# Fitting a minibinder to a bacterial acyltransferase

The target is a bacterial acyltransferase, with this sequence: MSNQMRQHLRFRLIHHMRWLRFKRILGYLGPGVYFDRRVELMRYPANIHIGKNVVLKEGARLCACNPHAHIRIGQNTSIGYHTFLFASAGITIGRDCLIAPFVYIVDSDHQARRDRPIHTQPNQARPIVIEDDVWIGAGAKLLKGVRIARGAVIAAGAIVRKDVGPYQIVGGVPARTLGERQ

The starting design is a 65-residue minibinder: DEEEEADEMEEELDNFDEDLKLVLKSGDKEAKKAFADFYVAMVMGTQKEIIEAFKIFMKEVKKLQ

The two are predicted to dock like this:
């Protein structure tokens, strides 16, 4: 089954050249992956695994931020314009996901103890897991440690700080259940 | 600076297929060499090397227009 986002793509020579460039630095790169302009692979790209037929739209940024952090993206998943994946522990995205533009997926935050300036305090990281067939709406933010179960829908602009169950539709700030897929 | 130049290059790459067609149709040795250098830089080079090779390629393309 082809990803609908792919049927409007034109693979030009520059896209093939980007694929060859990124193949040399990624931990794994599947066939047919489309890299739009300005896609950035940051810090430890050898810890980034991208499955076949993934689409990364303009300005998407993937950061495996330290030597043990991982990013894994399953086949046929689309990553929208300017979406930010910043992994200090790990971000795993399953197959057949639609990640809209301007989504923020960051698995860490700073400690904020009052006895020291925040910038001197260490990050705390807990991995984020997004299962197969998940749709994440534009501008949504996923916070450290959340698990988004198979088939879930995250409404645009939602801030997700808790796990989301299978086929659930959540939205709002903070996100709460709105319904489920039929 | 280097980031600004990279952004400008990305805008100009929208025409890359047509620019390459022009170079190949021309048979021009200098333009072909500039393309080959850009190809190698894009695949194997640093961002600075890519930007420099692209500037040379575009200079050669403009001579053919």
């Amino acid at each position: 089954m082809s990803n609908q986002m792919r049927q409007h793509l034109r693979f030009r020579l520059i896209h093939h050249m980007r694929w060859l460039r990124f193949k040399r630095i990624l931990g794994y790169l599947g066939p047919g992956v489309y890299f739009d302009r300005r896609v950035e692979l940051m810090r430890y790209p050898a810890n980034i695994h991208i499955g076949k037929n993934v689409v990364l739209k303009e300005g998407a940024r993937l950061c495996a931020c330290n030597p043990h952090a991982h990013i894994r993206i399953g086949q046929n998943t689309s990553i929208g314009y300017h979406t930010f994946l910043f992994a200090s522990a790990g971000i795993t995205i399953g197959r057949d996901c639609l990640i809209a533009p301007f989504v923020y997926i960051v698995d860490s935050d700073h400690q904020a103890r009052r006895d020291r300036p925040i910038h001197t305090q260490p990050n705390q990281a807990r991995p984020i897991v997004i299962e197969d067939d998940v749709w994440i709406g534009a501008g949504a933010k996923l916070l450290k440690g959340v698990r988004i179960a198979r088939g879930a829908v995250i409404a645009a602009g939602a801030i997700v700080r808790k796990d989301v169950g299978p086929y659930q539709i959540v939205g709002g700030v903070p996100a709460r259940t709105l319904g489920e897929r039929q | 600076d280097e980031e600004e130049e990279a952004d400008e290059m990305e805008e100009e790459l929208d025409n890359f297929d047509e620019d390459l067609k022009l170079v190949l149709k021309s048979g021009d040795k200098e333009a072909k060499k500039a393309f080959a250098d850009f190809y190698v830089a894009m695949v194997m080079g640093t961002q600075k090397e890519i930007i420099e090779a692209f500037k040379i390629f575009m200079k050669e393309v403009k001579k053919l227009q």

The site combines two kinds of surface. The target's L13, I14, M17 and L20 form a hydrophobic patch along a helix. Its arginines supply positive charge around that patch: R18, R21 and R24 in the helical region, and R12, R37 and R38 in loops.

Helix 1 of the binder faces the target's R18, R37 and R38 with the acidic residues D7, E10, E11 and D14, and reaches the hydrophobic patch with its own L13 and F16. Helix 2 meets the patch through F35, F38, Y39, M42 and V43.

All structures and binding effects described here are computed, and none are measured. Each candidate is made from the best design so far and compared with it.

## The rim of the interface

The first candidate combines D7→E and V43→Q. The predicted outcome is a greatly destabilized complex. In the starting design, D7 forms a salt bridge and a backbone hydrogen bond with target R38, while V43 rests against target L20. The candidate cannot be placed reliably, so its contacts are unknown. Glutamate keeps the charge but lengthens the reach, and glutamine brings a polar group to a hydrophobic contact. Either could be responsible.

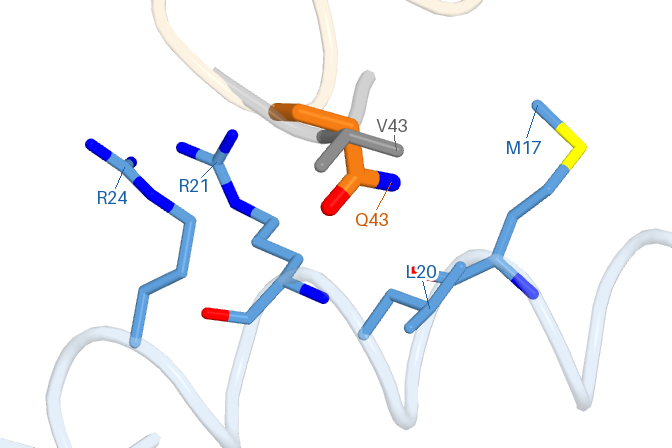
V43→Q is overlaid on the earlier design's pose near target M17, L20, R21 and R24, with the old side chain gray, the new one orange and target residues blue. The close-ups each come from a single predicted structure, whose polar contacts are dashed; the discussion ignores those that don't recur across predictions.

If the binder takes on Y39→W and M44→D, its engagement with the target is expected to be impaired. Y39 originally lies against target M17, and M44 against target R24. An aspartate near an arginine might seem attractive, but it gives up methionine's long nonpolar surface. With no dependable model of the new complex, that loss cannot be separated from the effect of the larger ring at 39.

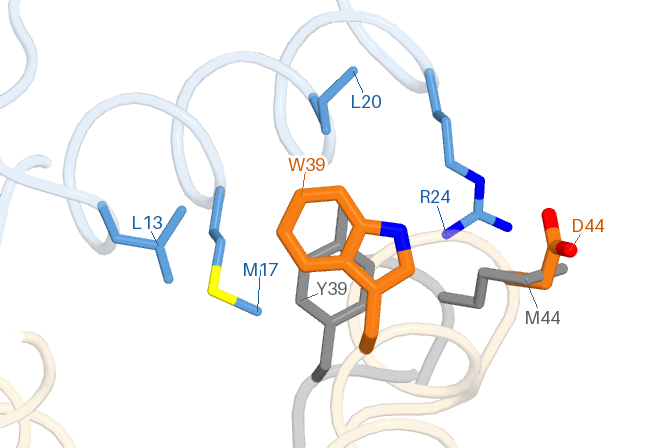
Y39→W and M44→D are shown with target L13, M17, L20 and R24.

E10→Q sharply weakens predicted binding. E10 forms a salt bridge with target R18 and lies alongside target R37 and R38. Where Q10 would sit is uncertain, but glutamine has nearly the same size and no charge, which suggests that the negative charge matters among these arginines.

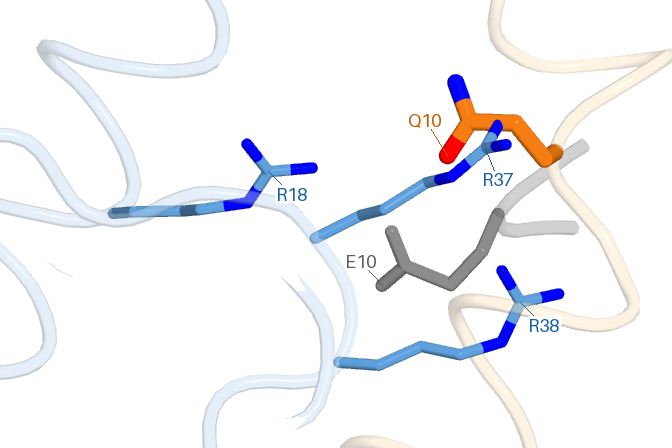
E10→Q is superimposed on the earlier design's pose beside target R18, R37 and R38.

## Along the target helix

For F16→W with V43→W, the computed outcome is a much less stable complex. F16 contacts target L13 and M17, and V43 contacts target L20. Both changes add bulk, so crowding is plausible, although no trustworthy arrangement emerges to show it. The starting design remains the best design so far.

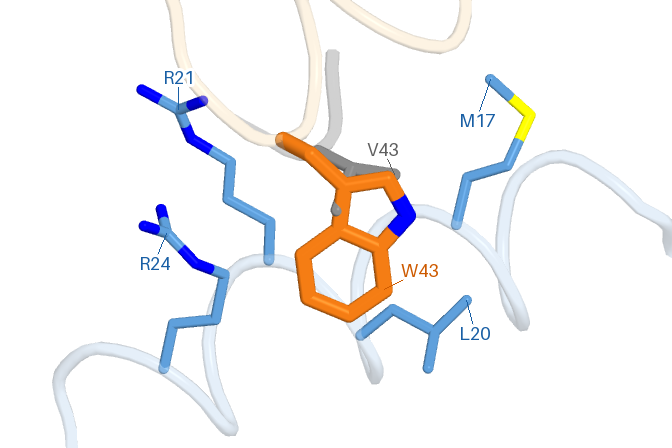
V43→W is laid over the earlier design's pose near target M17, L20, R21 and R24.

If the binder takes on M42→F, its engagement is predicted to be greatly enhanced. M42 touches target M17 and makes a backbone hydrogen bond to target R21. F42 nestles against the target's I14, M17, R18 and R21. The broad, rigid ring probably fills this space better than methionine, and arginines can offer it their nonpolar stems. F42 is carried forward.

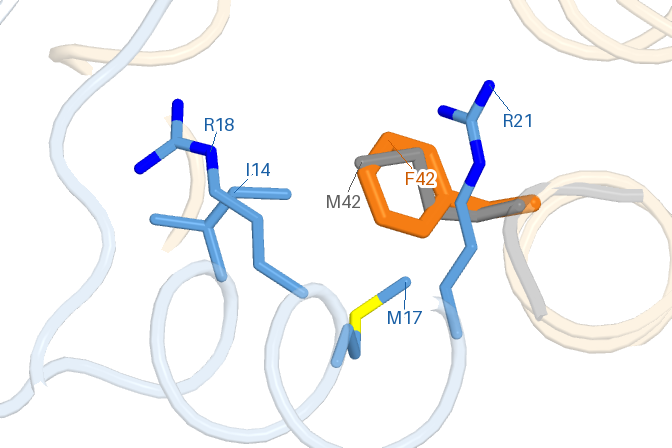
M42→F is shown among target I14, M17, R18 and R21.

V43→W, now made alone, greatly weakens modelled binding. Like valine, tryptophan touches target L20 and makes a backbone hydrogen bond to target R24. It also leans on R24, while the binder's M44 loses its contact with that arginine. Farther away, binder E11 gains contact with target R38. The large ring may be displacing a useful neighbor, so an added contact need not be a net gain.

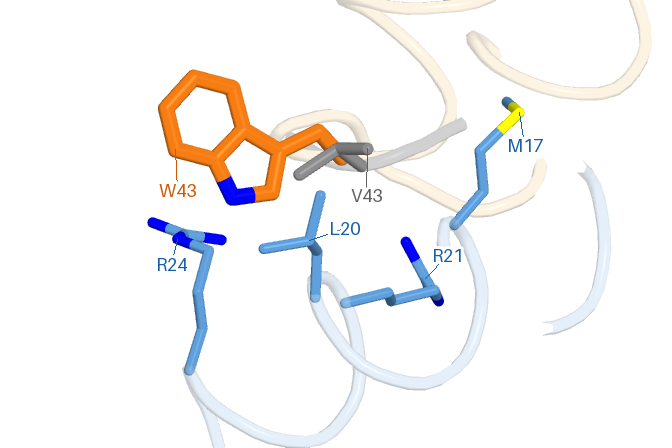
V43→W is shown beside target M17, L20, R21 and R24.

Pairing F16→D with Y39→W destabilizes the predicted complex. W39 reaches target L13 and L20 as well as M17, which tyrosine already touches. D16, however, gives up phenylalanine's contacts with target L13 and M17 and only grazes target R12. Elsewhere, binder D14 gains a salt bridge to target R18, binder N15 gains a backbone hydrogen bond to target R12, and binder E10 loses contact with target R37. A reasonable inference is that losing hydrophobic cover at 16 outweighs the gains, though neither change is tested alone.

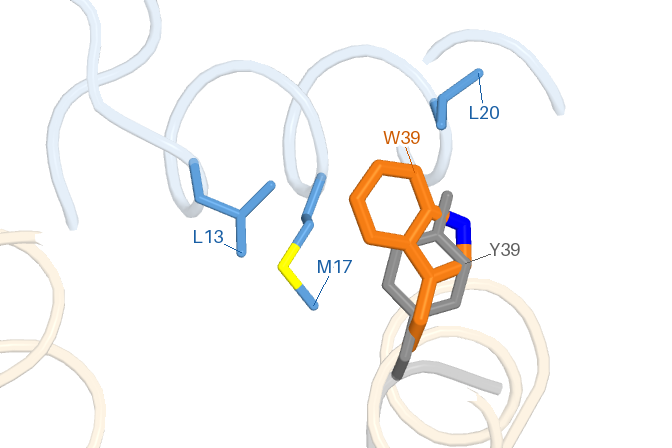
Y39→W is shown with target L13, M17 and L20.

## In and around the loops

With E12→M and T46→D, the binder's engagement is expected to suffer. Neither position holds a steady contact with the target before or after, so contacts do not explain the result. An effect on the binder's own fold is possible, since T46 lies in the loop after helix 2.

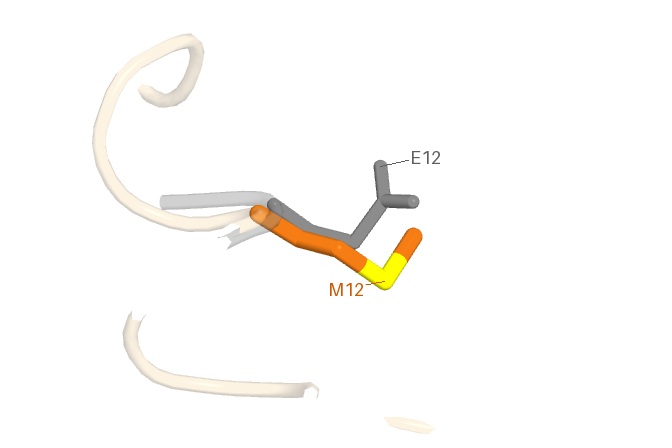
E12→M is shown with no target residue near enough to be drawn.

D17→W severely weakens predicted binding. In the best design so far, D17 lies against target R12 and hydrogen-bonds to the backbone of target L13. The candidate has no well-defined bound position. A small carboxylate suits a backbone amide next to an arginine, and a bulky indole probably cannot fill that role.

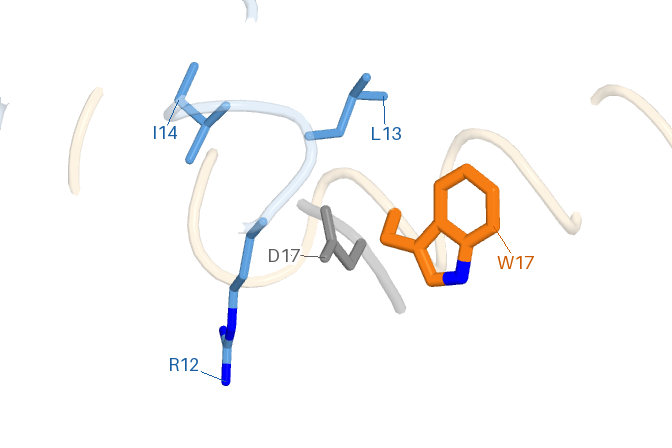
D17→W is shown near target R12, L13 and I14.

The next candidate carries D7→Y and E11→D, and the computed outcome is a more stable complex. Y7 gives up the salt bridge to target R38 but settles against that residue and keeps the backbone hydrogen bond. D11 retains the salt bridges that E11 makes with target R37 and R38. An aromatic face suits arginine, and a shorter acid has less flexibility to lose on binding, so either change may help. Both are carried forward alongside F42.

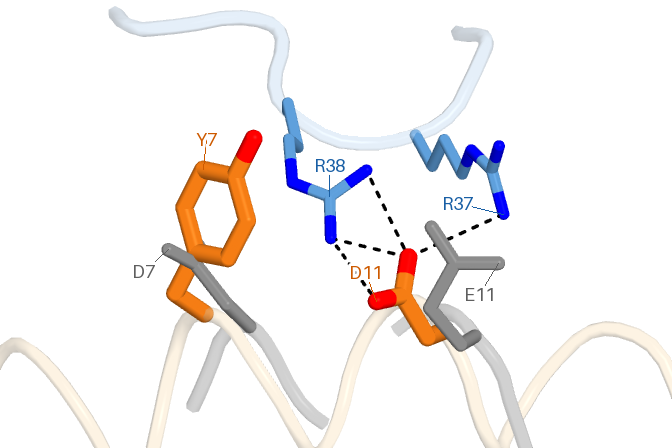
D7→Y and E11→D are shown with target R37 and R38.

## The hydrophobic center

If the binder takes on F42→Q, its engagement is predicted to be badly impaired. F42 contacts the target's I14, M17, R18 and R21, and in the best design so far it also makes a backbone hydrogen bond to R21. The glutamine candidate cannot be positioned with any assurance. Phenylalanine outranks both methionine and glutamine here, which points to a preference for a broad hydrophobic surface.

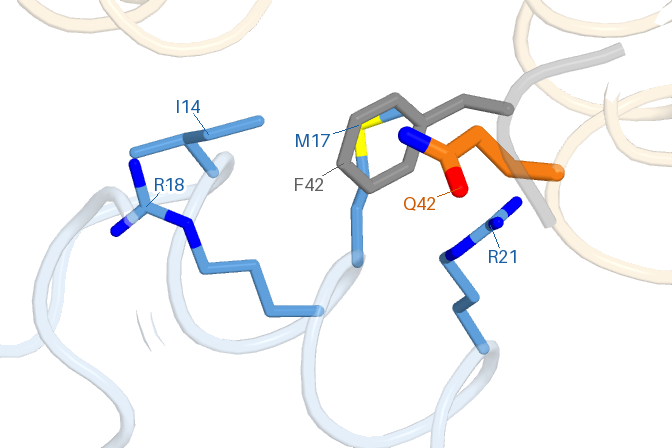
F42→Q is shown among target I14, M17, R18 and R21.

F16→L greatly strengthens modelled binding. Leucine keeps the contacts with target L13 and M17 and adds target I14. Its smaller, branched side chain may fit the patch more closely than a flat ring does. The poorer results with tryptophan and aspartate agree with this reading, though each comes with a second change. L16 joins the best design so far.

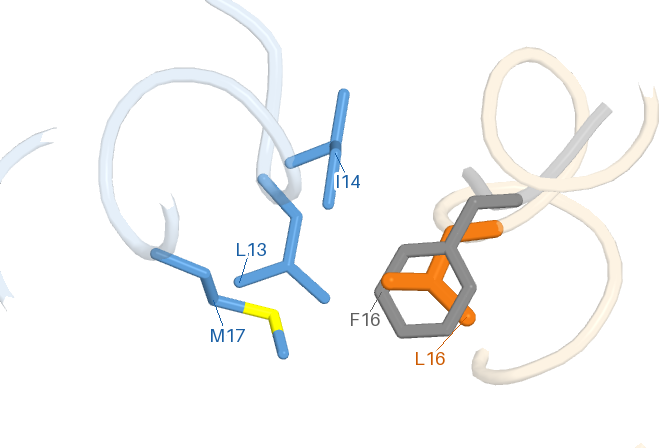
F16→L is shown against target L13, I14 and M17.

## The length of helix 1

The predicted outcome of E10→I with E18→G is a strongly destabilized complex. I10 still lies against target R37 and R38 but cannot form the salt bridge to target R18. Binder E18, which by now pairs with target R12, becomes a glycine with no lasting target contact. Binder Y7 also loses its backbone hydrogen bond to R38. The lost charges are a likely cause, consistent with E10→Q, and glycine may loosen the helix as well.

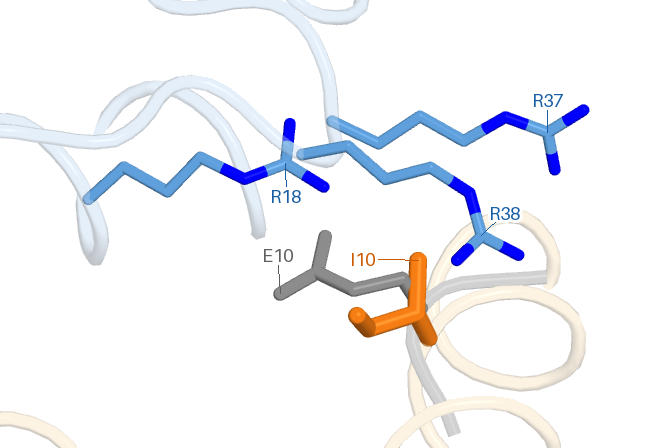
E10→I is shown with target R18, R37 and R38.

If the binder takes on L20→G, its engagement is expected to fall steeply. Binder L20 only brushes target L13, and the candidate's placement is unresolved. So light a contact hardly explains the loss. Leucine may instead support helix 1 and the binder's core, which a flexible glycine would do poorly.

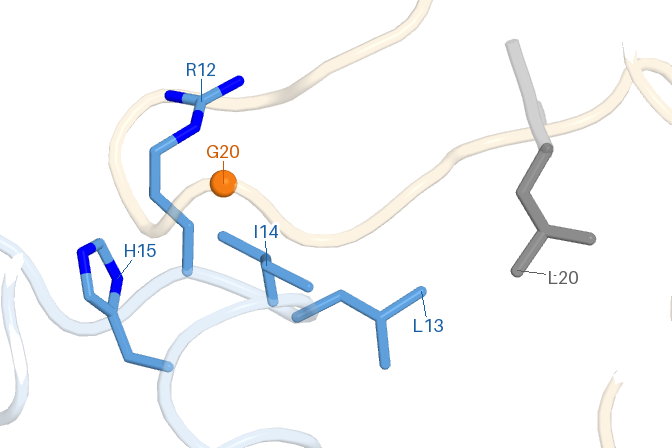
L20→G is overlaid on the earlier design's pose near target R12, L13, I14 and H15.

D11→Y leaves predicted binding about the same. Tyrosine replaces the salt bridges to target R37 and R38 with close contact against both, and adds a hydrogen bond to target E58. Meanwhile, binder Y7 loses its backbone hydrogen bond to R38. Gains and losses appear to balance, and D11 stays.

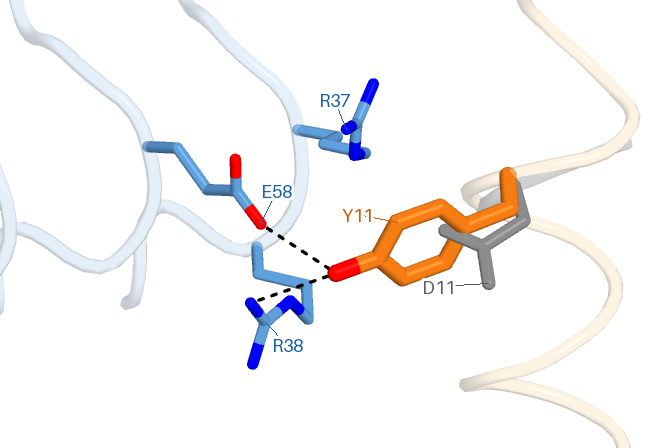
D11→Y is shown with target R37, R38 and E58.

## The whole interface

The best design overall carries D7→Y, E11→D, F16→L and M42→F. It is predicted to bind far better than the starting design, and its interface is modelled with confidence.

Its sequence is: DEEEEAYEMEDELDNLDEDLKLVLKSGDKEAKKAFADFYVAFVMGTQKEIIEAFKIFMKEVKKLQ

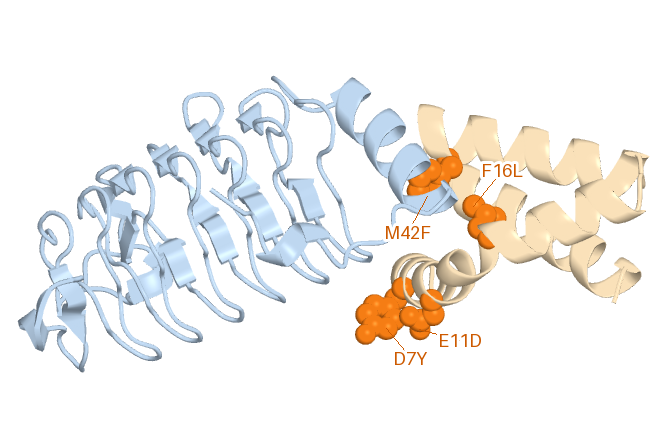
The final complex is shown with the target pale blue, the binder pale orange and the side chains that differ from the start as orange spheres.

The predictions favor a binder whose hydrophobic side chains match the shape of the patch around target L13, I14 and M17. The clearest preferences are a compact leucine at binder position 16 and an aromatic phenylalanine at 42. The binder's L13, F35, F38 and Y39 complete this cover, while V43 and M44 meet target L20 and R24 at its edge.

Around that center, the predictions favor acidic side chains facing the target's arginines: binder E10 with R18, D11 with R37 and R38, D14 with R37, and D17 and E18 with R12. Single changes support E10 and D17 most directly. Near target R38, aromatic contact is also acceptable, since tyrosine is tolerated at binder position 11 and favored at 7 when it comes with D11.

The changes to avoid, on these predictions, are removing the charge at binder position 10, placing tryptophan at 17 or 43, putting a polar side chain at 42 and probably at 16, and replacing the helical L20 with glycine.